Nanobody designs against the transglycosylase RlpA

The target is RlpA, an endolytic peptidoglycan transglycosylase that cuts glycan strands in the bacterial cell wall.

Target sequence: MRSPAPPLALLLVGLALAGCASSRSGHECGRASWYGLDGNRTANGEIANSRGMTAAHPSLPFGTKMRVKNMDNGRTVTVRINDRGPFAKGRVVDVTEAAAMRLGFRDAGVARVCLARS

Starting nanobody (VHH): AVQLQASGGGFVQPGGSLRLSCAASGFTFSSSNMGWFRQAPGKEREFVSAISGSDGSTYYADSVKGRFTISRDNSKNTVYLQMNSLRAEDTATYYCAAEVPLRGNSGAWPVAYYWGQGTQVTVSS

The predicted pose of the binder on its target:
């Protein structure tokens, strides 16, 4: 009656494919958008700056540095988490305007990205 | 002038219920995504639930699925969080947040994020 969920066994299958050990799991992928309004206070208490390399993430610790890769064009940036969001299903991160420009999706408004800790 | 005023917190025994409200003003509420986050002492603010302005879709953190329900009333510019089957680990300050489209909602980005004052929820026997 204390039936642990079988999903734990699925995680162990991935280890066998990497030979001895693999620690490359943990990439989070989804859509990114950007935010550009300066002057608002972020969830960690900073003042939003659209020219910085920062981002909103729903749960990562503030100060976490994340490499963001635009899967449509292969470009990457590193951002620091200083805010919370996005609030929409399927979006994993919102970045500053400057980060969106470097990633090449500012005008499109949205991109498919994958995140990794830097 | 953006304001997000959260209320409805209080003390409750485990297994009890509370309903939080967040009255919003100073932006176009009906096109904005609304969410609830919480922060326990010594911890960082974490996601609880969100509701889309565009289609009303909802989603929840795994820790609250099946116990909490988010809803909105666009006529009152208010978002709600119904919290049932409360547990000690739900004790936190609960914050209402808004994700507001800056240039209309026809797919235009960017957005702005706004954070309200919190309301305290304490679950203790």
């Amino acid at each position: 009656m204390r039936s642990p969920a079988p999903p734990l066994a699925l995680l162990l299958v991935g280890l066998a494919l990497a030979g001895c050990a693999s620690s490359r799991s943990g990439h989070e992928c989804g859509r990114a958008s950007w935010y550009g309004l300066d002057g608002n206070r972020t969830a960690n208490g900073e003042i939003a700056n659209s020219r910085g390399m920062t981002a909103a993430h729903p749960s990562l610790p503030f100060g976490t540095k994340m490499r963001v890769k635009n899967m449509d064009n292969g470009r990457t940036v590193t951002v620091r988490i200083n805010d919370r969001g996005p609030f929409a299903k399927g979006r994993v991160v919102d970045v500053t305007e400057a980060a969106a420009m470097r990633l090449g999706f500012r005008d499109a408004g949205v991109a498919r990205v994958c995140l990794a800790r830097s | 002038a953006v304001q997000l005023q959260a209320s409805g917190g209080g003390f409750v025994q485990p297994g009890g219920s509370l309903r939080l409200s967040c009255a919003a003003s100073g932006f176009t509420f009906s096109s904005s995504n609304m969410g609830w986050f919480r922060q326990a002492p010594g911890k960082e603010r974490e996601f609880v639930s969100a509701i889309s302005g565009s289609d009303g879709s909802t989603y929840y953190a795994d820790s609250v699925k099946g116990r909490f329900t988010i809803s909105r009333d666009n006529s009152k510019n208010t978002v709600y969080l119904q919290m049932n089957s409360l547990r000690a680990e739900d004790t936190a300050t609960y914050y209402c947040a808004a994700e507001v489209p800056l240039r209309g909602n026809s797919g235009a980005w960017p957005v702005a994020y706004y954070w309200g004052q919190g309301t305290q929820v304490t679950v203790s026997s």

The site on RlpA combines strand residues Ser33 to Gly36 and Asp94 with several loops, including one that carries Arg84, Phe87, Lys89 and Arg91. Numbering runs sequentially along each chain, without an antibody scheme. Every structure and outcome here is a prediction, with no affinity measurement behind it.

Mutations are always in the binder. Each design is built on and compared with the template, the best design so far, which is initially the starting nanobody.

1. What does Thr58Asp + Ala98Asp do, when Thr58 in CDR2 has no lasting contact and Ala98 in CDR3 only grazes target Phe87? The calculation strongly disfavors it and finds no reliable binding arrangement. A charge beside the phenyl ring may be costly, although neither mutation is tested alone.

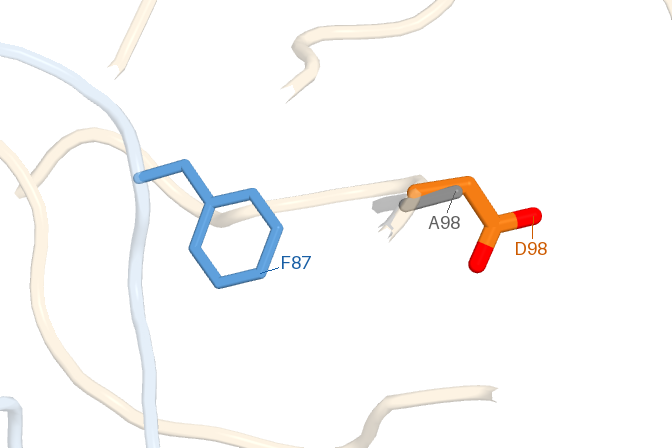
Ala98Asp overlaid on the template's pose near target Phe87, with the old side chain gray, the new one orange and target residues blue. Only one of the repeated predictions is pictured each time, with dashes for its possible hydrogen bonds; the description keeps to bonds found in a majority of the models.

2. How does Asn33Asp + Pro110Gly + Tyr113Asn fare? Asn33 in CDR1 rests on target Phe87. In CDR3, Pro110 meets target Trp34 and Tyr35, while Tyr113 lies against target Tyr35 and Gly85 to Phe87 and hydrogen-bonds to Asp94. The design comes out about level with the template. The binder shifts: Asp33 keeps its contact, Gly110 skims target Trp34, and the Asn113 backbone bonds to target Asn40. New packing elsewhere, on target Pro86 and Asp107, may offset the losses.

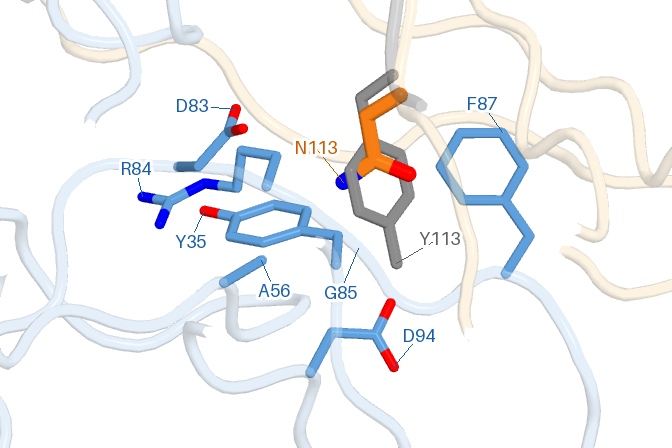
Tyr113Asn among target Tyr35, Arg84, Phe87 and Asp94.

3. What follows from Leu102Val + Trp109Leu + Pro110Asn, all in CDR3? Leu102 brushes target Leu37, Trp109 lies against target Ser33, Arg91 and Gly109, and Pro110 meets target Trp34 and Tyr35. The calculation has no real preference. Val102 makes no stable contact and Leu109 only a faint one, while Asn110 stays on target Trp34. The tryptophan's contacts therefore seem dispensable.

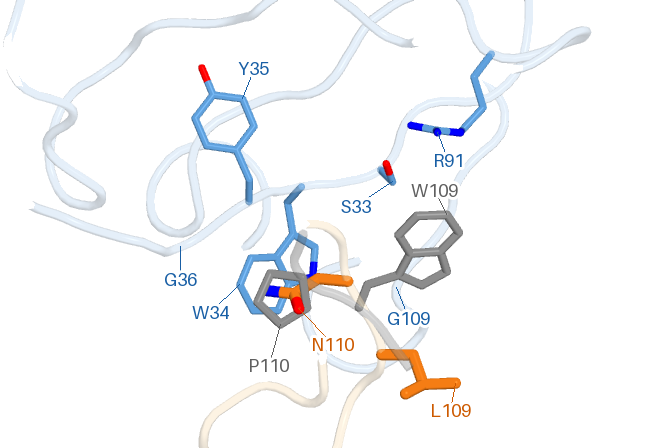
Trp109Leu + Pro110Asn beside target Ser33, Trp34, Tyr35 and Arg91.

4. Where does Tyr59Gln + Ala97Glu + Tyr113Trp lead? Tyr59 in CDR2 touches target Ala88 and bonds to the Lys89 backbone, Ala97 in CDR3 sits against target Phe87, and Tyr113 bonds to target Asp94. This design is heavily disfavored, and no convincing complex emerges. Glutamate may bury a charge against the ring, or tryptophan may be too large for its space.

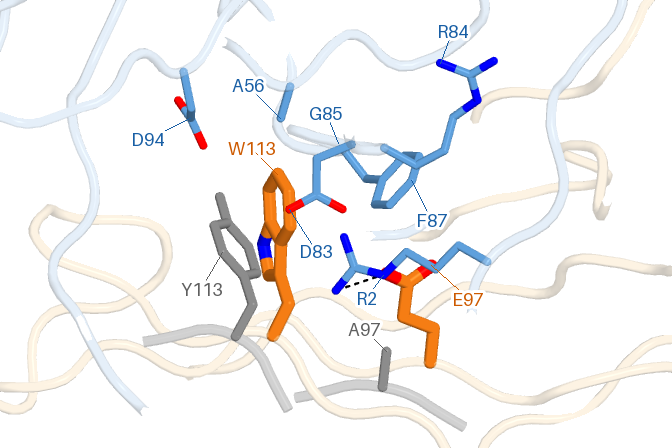
Tyr113Trp + Ala97Glu with target Arg84, Phe87 and Asp94.

5. What about Leu102Gly + Pro110Ala + Tyr113Asn? The old residues respectively graze target Leu37, rest on target Trp34 and Tyr35, and reach past target Phe87 to Asp94. The result is neither favored nor disfavored. Gly102 loses touch, Ala110 keeps target Trp34, and Asn113 hydrogen-bonds to the backbone of target Arg84, which may partly compensate for the missing ring.

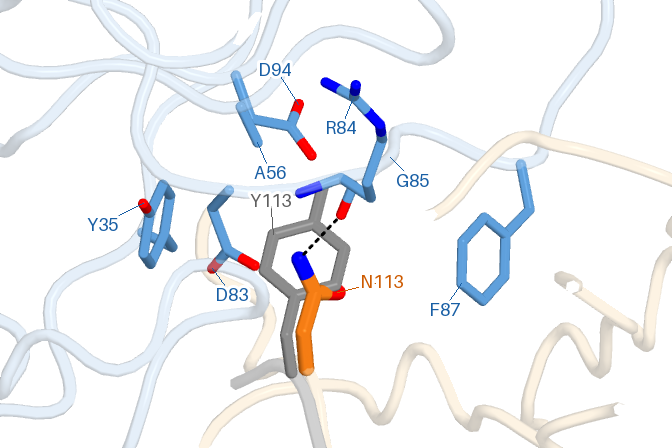
Tyr113Asn near target Asp83, Arg84, Gly85 and Asp94.

6. How is Tyr59Trp + Ala112Trp + Tyr113Lys judged? Tyr59 lies on target Ala88 and Lys89, Ala112 in CDR3 on target Leu37, and Tyr113 along the target's Phe87 loop. The calculation disfavors the combination and cannot place it with confidence. Lysine might pair with target Asp94 in principle, but may fit the ring-lined surroundings poorly. Either tryptophan could also be responsible.

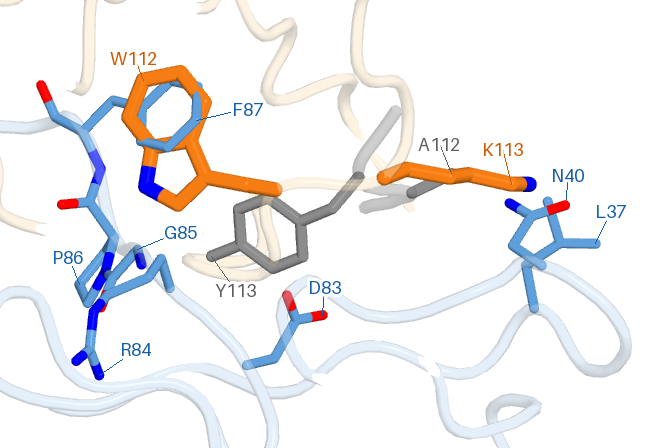
Tyr113Lys + Ala112Trp overlaid on the template's pose near target Leu37, Asn40 and Phe87.

7. What comes of Leu102Lys + Val111Gly + Tyr113Asn? Leu102 skims target Leu37, Val111 in CDR3 lightly meets target Trp34 to Gly36 and Asp94, and Tyr113 bonds to that aspartate. The ranking is essentially unchanged. The binder shifts, Lys102 finds no steady partner, and Gly111 remains in light contact. Asn113 again bonds to the target Arg84 backbone, suggesting that a short amide can find its own hold here.

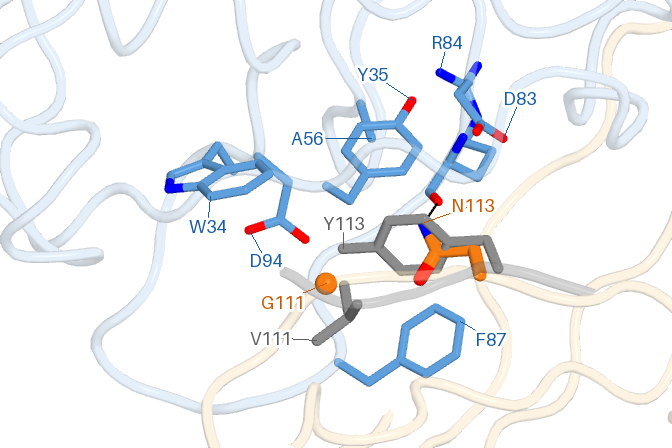
Tyr113Asn + Val111Gly with target Trp34, Tyr35, Arg84 and Asp94.

8. What is the effect of Tyr59Leu + Glu99Asn + Trp109Ile? Tyr59 bonds to the target Lys89 backbone. Glu99 in CDR3 touches target Phe87 and, though near Asp94, forms a salt bridge with target Arg91, which Trp109 also contacts. The design is disfavored by the calculation, and its placement is uncertain. Since design 3 tolerates a smaller residue at 109, removing the salt bridge or changing Tyr59 seems the likelier cause.

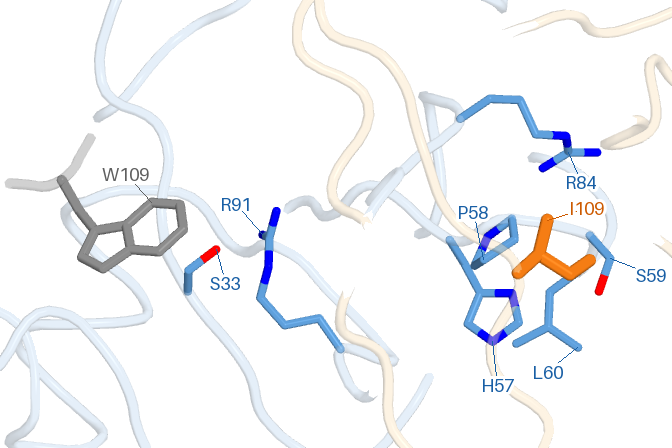
Trp109Ile overlaid on the template's pose near target Ser33, Arg84 and Arg91.

9. How does Asn33Asp + Asn105Pro + Tyr113Ala compare? Asn33 meets target Phe87, Asn105 in CDR3 has no regular partner, and Tyr113 spans target Tyr35, Phe87 and Asp94. The calculation strongly disfavors it, giving no dependable complex. Asp33 is tolerated in design 2, so one suspect is Ala113, which offers neither a ring nor a polar group. The proline's share cannot be separated.

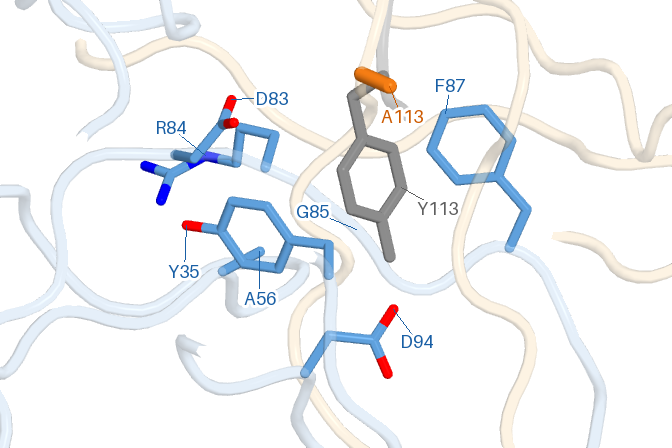
Tyr113Ala among target Tyr35, Phe87 and Asp94.

10. What happens with Tyr59Phe + Val111Trp + Ala112Tyr? Tyr59 bonds to target Lys89, Val111 brushes the target's Trp34 strand, and Ala112 touches target Leu37. The calculation rates it about equal to the template. Phe59 keeps packing but loses the bond, Trp111 hydrogen-bonds to target Ser33 and the Trp34 backbone, and Tyr112 covers target Gly36 and Leu37. Binder Trp109 gives up target Ser33 and Arg91 to Trp111, so gains and losses may cancel.

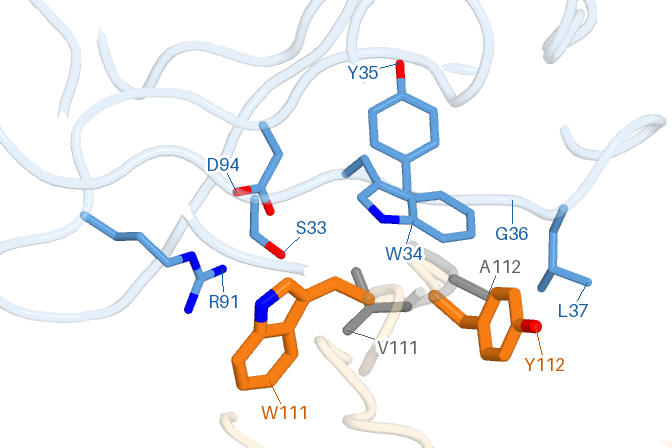
Val111Trp + Ala112Tyr beside target Ser33, Trp34, Leu37 and Arg91.

11. What does Ala97Phe + Ala98Tyr bring, where the first alanine rests on target Phe87 and the second just reaches it? The pair is strongly disfavored, with no trustworthy placement. Aromatic rings can stack, but there is probably too little room for them at the base of CDR3.

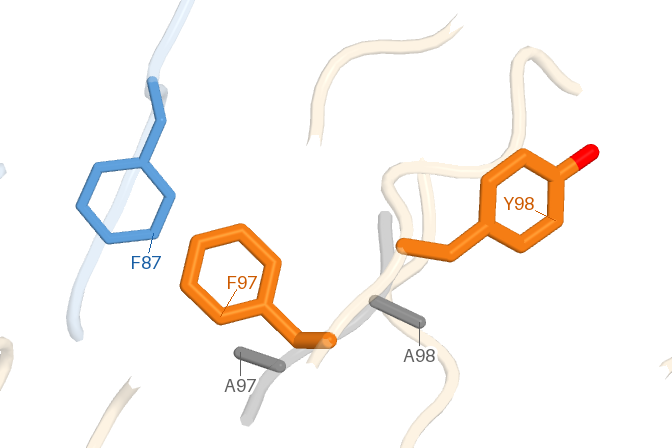
Ala97Phe + Ala98Tyr next to target Phe87.

12. How does Ser52Asp + Leu102Tyr + Asn105Pro turn out? Ser52 in CDR2 and Asn105 have no steady contacts, and Leu102 only grazes target Leu37. The design is strongly favored by the calculation and becomes the template. Asp52 brushes target Ala88, Tyr102 packs against target Leu37 and bonds to the Gly36 backbone, and Pro105 meets target Trp34 and Arg106. Binder Ser106 gains a bond to target Asp107, while binder Trp109 loses its packing. Proline may steady a new CDR3 shape, but no mutation can take sole credit.

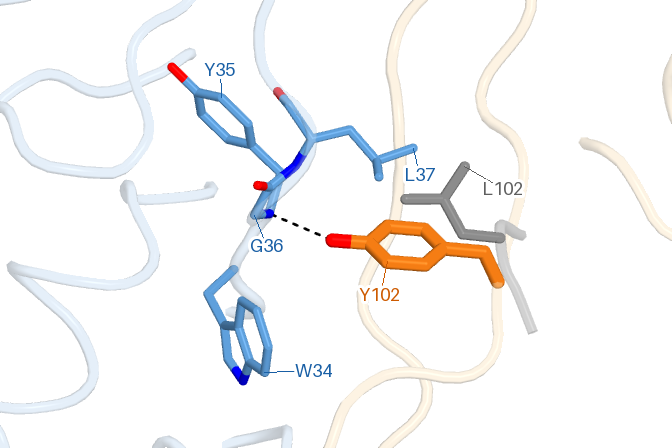
Leu102Tyr beside target Trp34, Gly36 and Leu37.

13. What does Ala50Val + Tyr59Phe + Tyr102Thr do to this template? Ala50 in CDR2 now skims target Phe87, Tyr59 rests on target Lys89, and Tyr102 engages target Gly36 and Leu37. The calculation disfavors it by a wide margin. Val50 presses on target Phe87, Phe59 keeps its contact, and Thr102 disengages, while bonds to target Asp107 and Asn40 disappear. Valine may crowd the ring, though the contacts do not single out a cause.

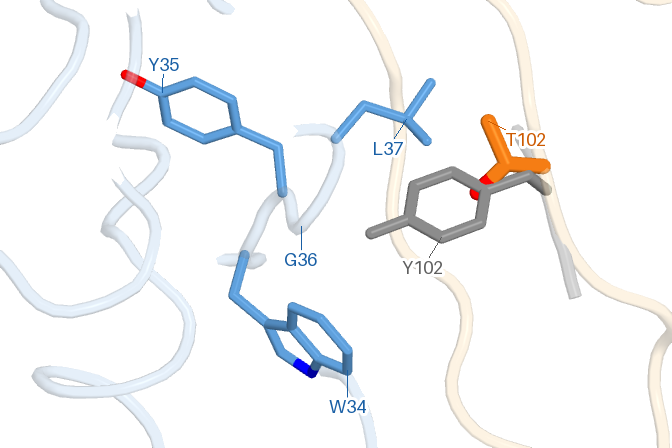
Tyr102Thr near target Tyr35, Gly36 and Leu37.

14. Where does Ala50Gly + Ala98Val + Tyr113Ala rank? Both alanines lightly touch target Phe87, while Tyr113 lies against target Ala56 and Gly85 to Phe87 and bonds to Asp94 and Asn40. It is strongly disfavored. Gly50 loses contact, Val98 still just reaches target Phe87, and Ala113 merely grazes target Asn40. Emptying the tyrosine's space is a plausible cause, consistent with design 9.

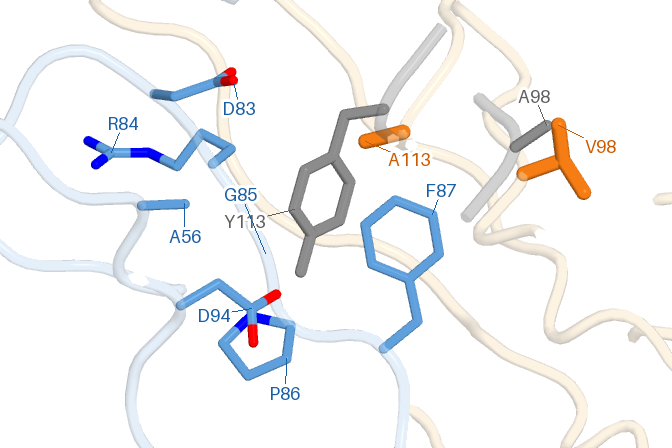
Tyr113Ala + Ala98Val with target Ala56, Phe87 and Asp94.

15. What results from Tyr102Arg + Tyr113Pro + Tyr114Arg? These CDR3 tyrosines respectively meet target Gly36 and Leu37, the target's Phe87 loop and Asp94, and target Asn40. The calculation disfavors the change. In a shifted complex, Arg102 lies on target Trp34, Pro113 brushes target Leu37, and Arg114 bonds to target Asn40. These contacts apparently fail to replace those lost at binder positions 105, 106 and 113.

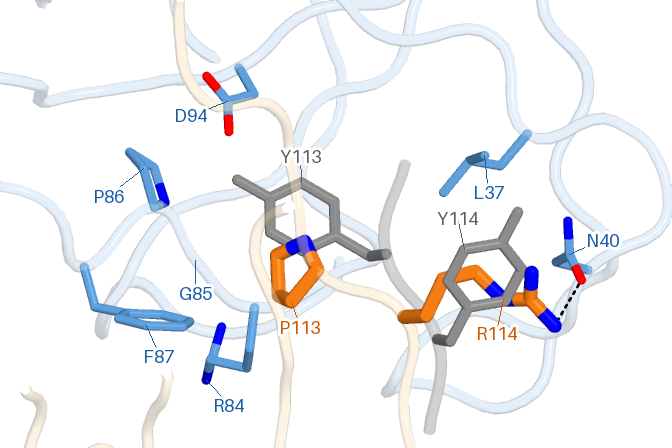
Tyr113Pro + Tyr114Arg near target Leu37, Asn40 and Phe87.

16. What about Pro105Gly + Pro110Ala, when both prolines touch target Trp34 and the first also meets target Arg106? This design is disfavored by the calculation. Ala110 keeps its packing, but Gly105 makes only faint contact and binder Ser106 loses its bond to target Asp107. Because design 5 tolerates Ala110, added flexibility at 105 is the likelier explanation.

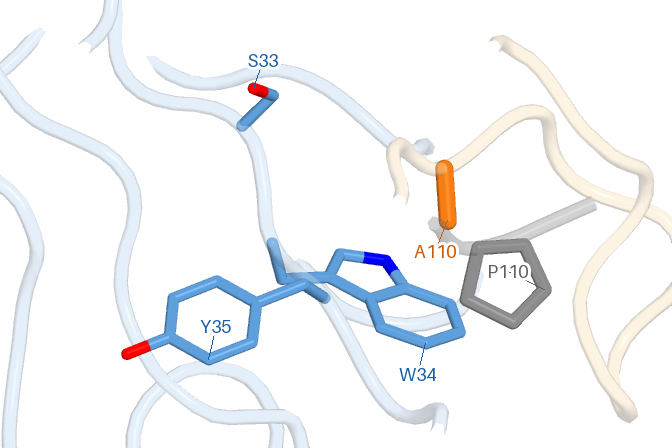
Pro110Ala beside target Ser33, Trp34 and Tyr35.

17. How does Gly35Val + Tyr113Val fare? Gly35 in CDR1 just reaches target Phe87, and Tyr113 packs against that ring and bonds to target Asp94. The calculation heavily disfavors the pair and settles on no reliable arrangement. Valine may overfill position 35 while supplying neither a ring nor a side-chain hydrogen bond at 113.

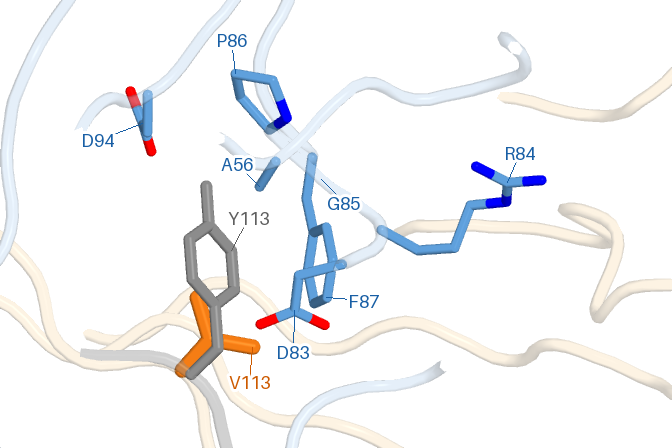
Tyr113Val overlaid on the template's pose near target Ala56, Phe87 and Asp94.

18. What follows from Tyr59Lys + Tyr102Asn, where Tyr59 rests on target Lys89 and Tyr102 engages target Gly36 and Leu37? The design is favored by the calculation and becomes the template. Lys59 hydrogen-bonds to the target Phe87 backbone, while Asn102 has no lasting contact. Binder Trp109 settles on target Trp34 and Gly36, and Pro110 on target Gly109, as contacts with target Arg106 and Asp107 fade. The lysine's bond and the repacked CDR3 may together outweigh those losses.

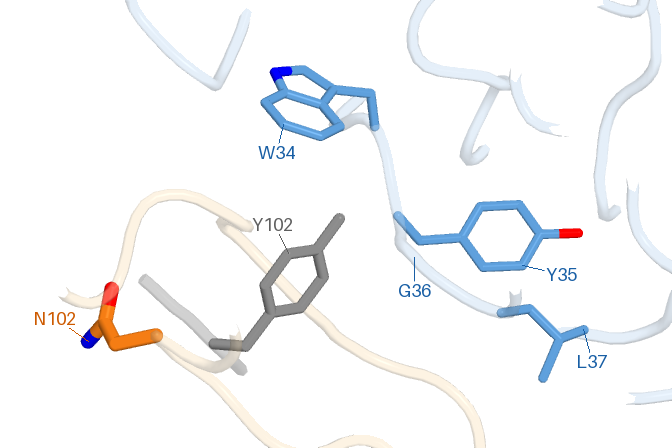
Tyr102Asn near target Trp34, Gly36 and Leu37.

Design 18 ranks best overall. It carries Ser52Asp + Tyr59Lys + Leu102Asn + Asn105Pro relative to the start and is strongly favored over it, although its interface is predicted with only moderate confidence.

Final nanobody: AVQLQASGGGFVQPGGSLRLSCAASGFTFSSSNMGWFRQAPGKEREFVSAIDGSDGSTKYADSVKGRFTISRDNSKNTVYLQMNSLRAEDTATYYCAAEVPNRGPSGAWPVAYYWGQGTQVTVSS

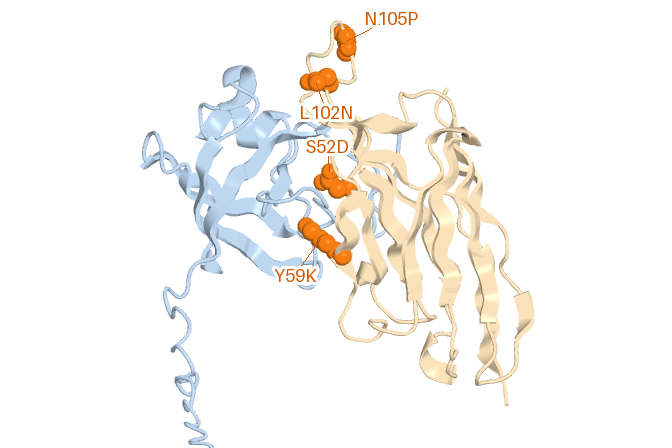
The whole final complex, with the target pale blue, the binder pale orange and side chains that differ from the start as orange spheres.

What does RlpA want from a binder? The predictions favor surrounding target Phe87 with binder Asn33, Phe37, Glu99 and small residues at 35, 50, 97 and 98. In the best model, binder Glu44, Asp55 and Glu99 form salt bridges with target Arg84, Lys89 and Arg91 respectively, and framework Arg45 and Trp115 also hold the target's Arg84 loop. Asp55 and the framework contacts are never varied, so their importance is inferred from the structure alone.

At binder position 113, the predictions favor a tyrosine reaching target Asp94, with asparagine tolerated on the starting template. They also favor Pro105 and a lysine at 59 that can bond to the target backbone, each judged alongside other mutations. Binder residues 109 to 111 cover the target's Trp34 strand but accept varied side chains, and position 102 needs no direct contact. The calculation disfavors designs that put bulk or charge in the small positions around target Phe87, remove Glu99, place glycine at 105, or carry alanine, valine, proline, lysine or tryptophan at 113.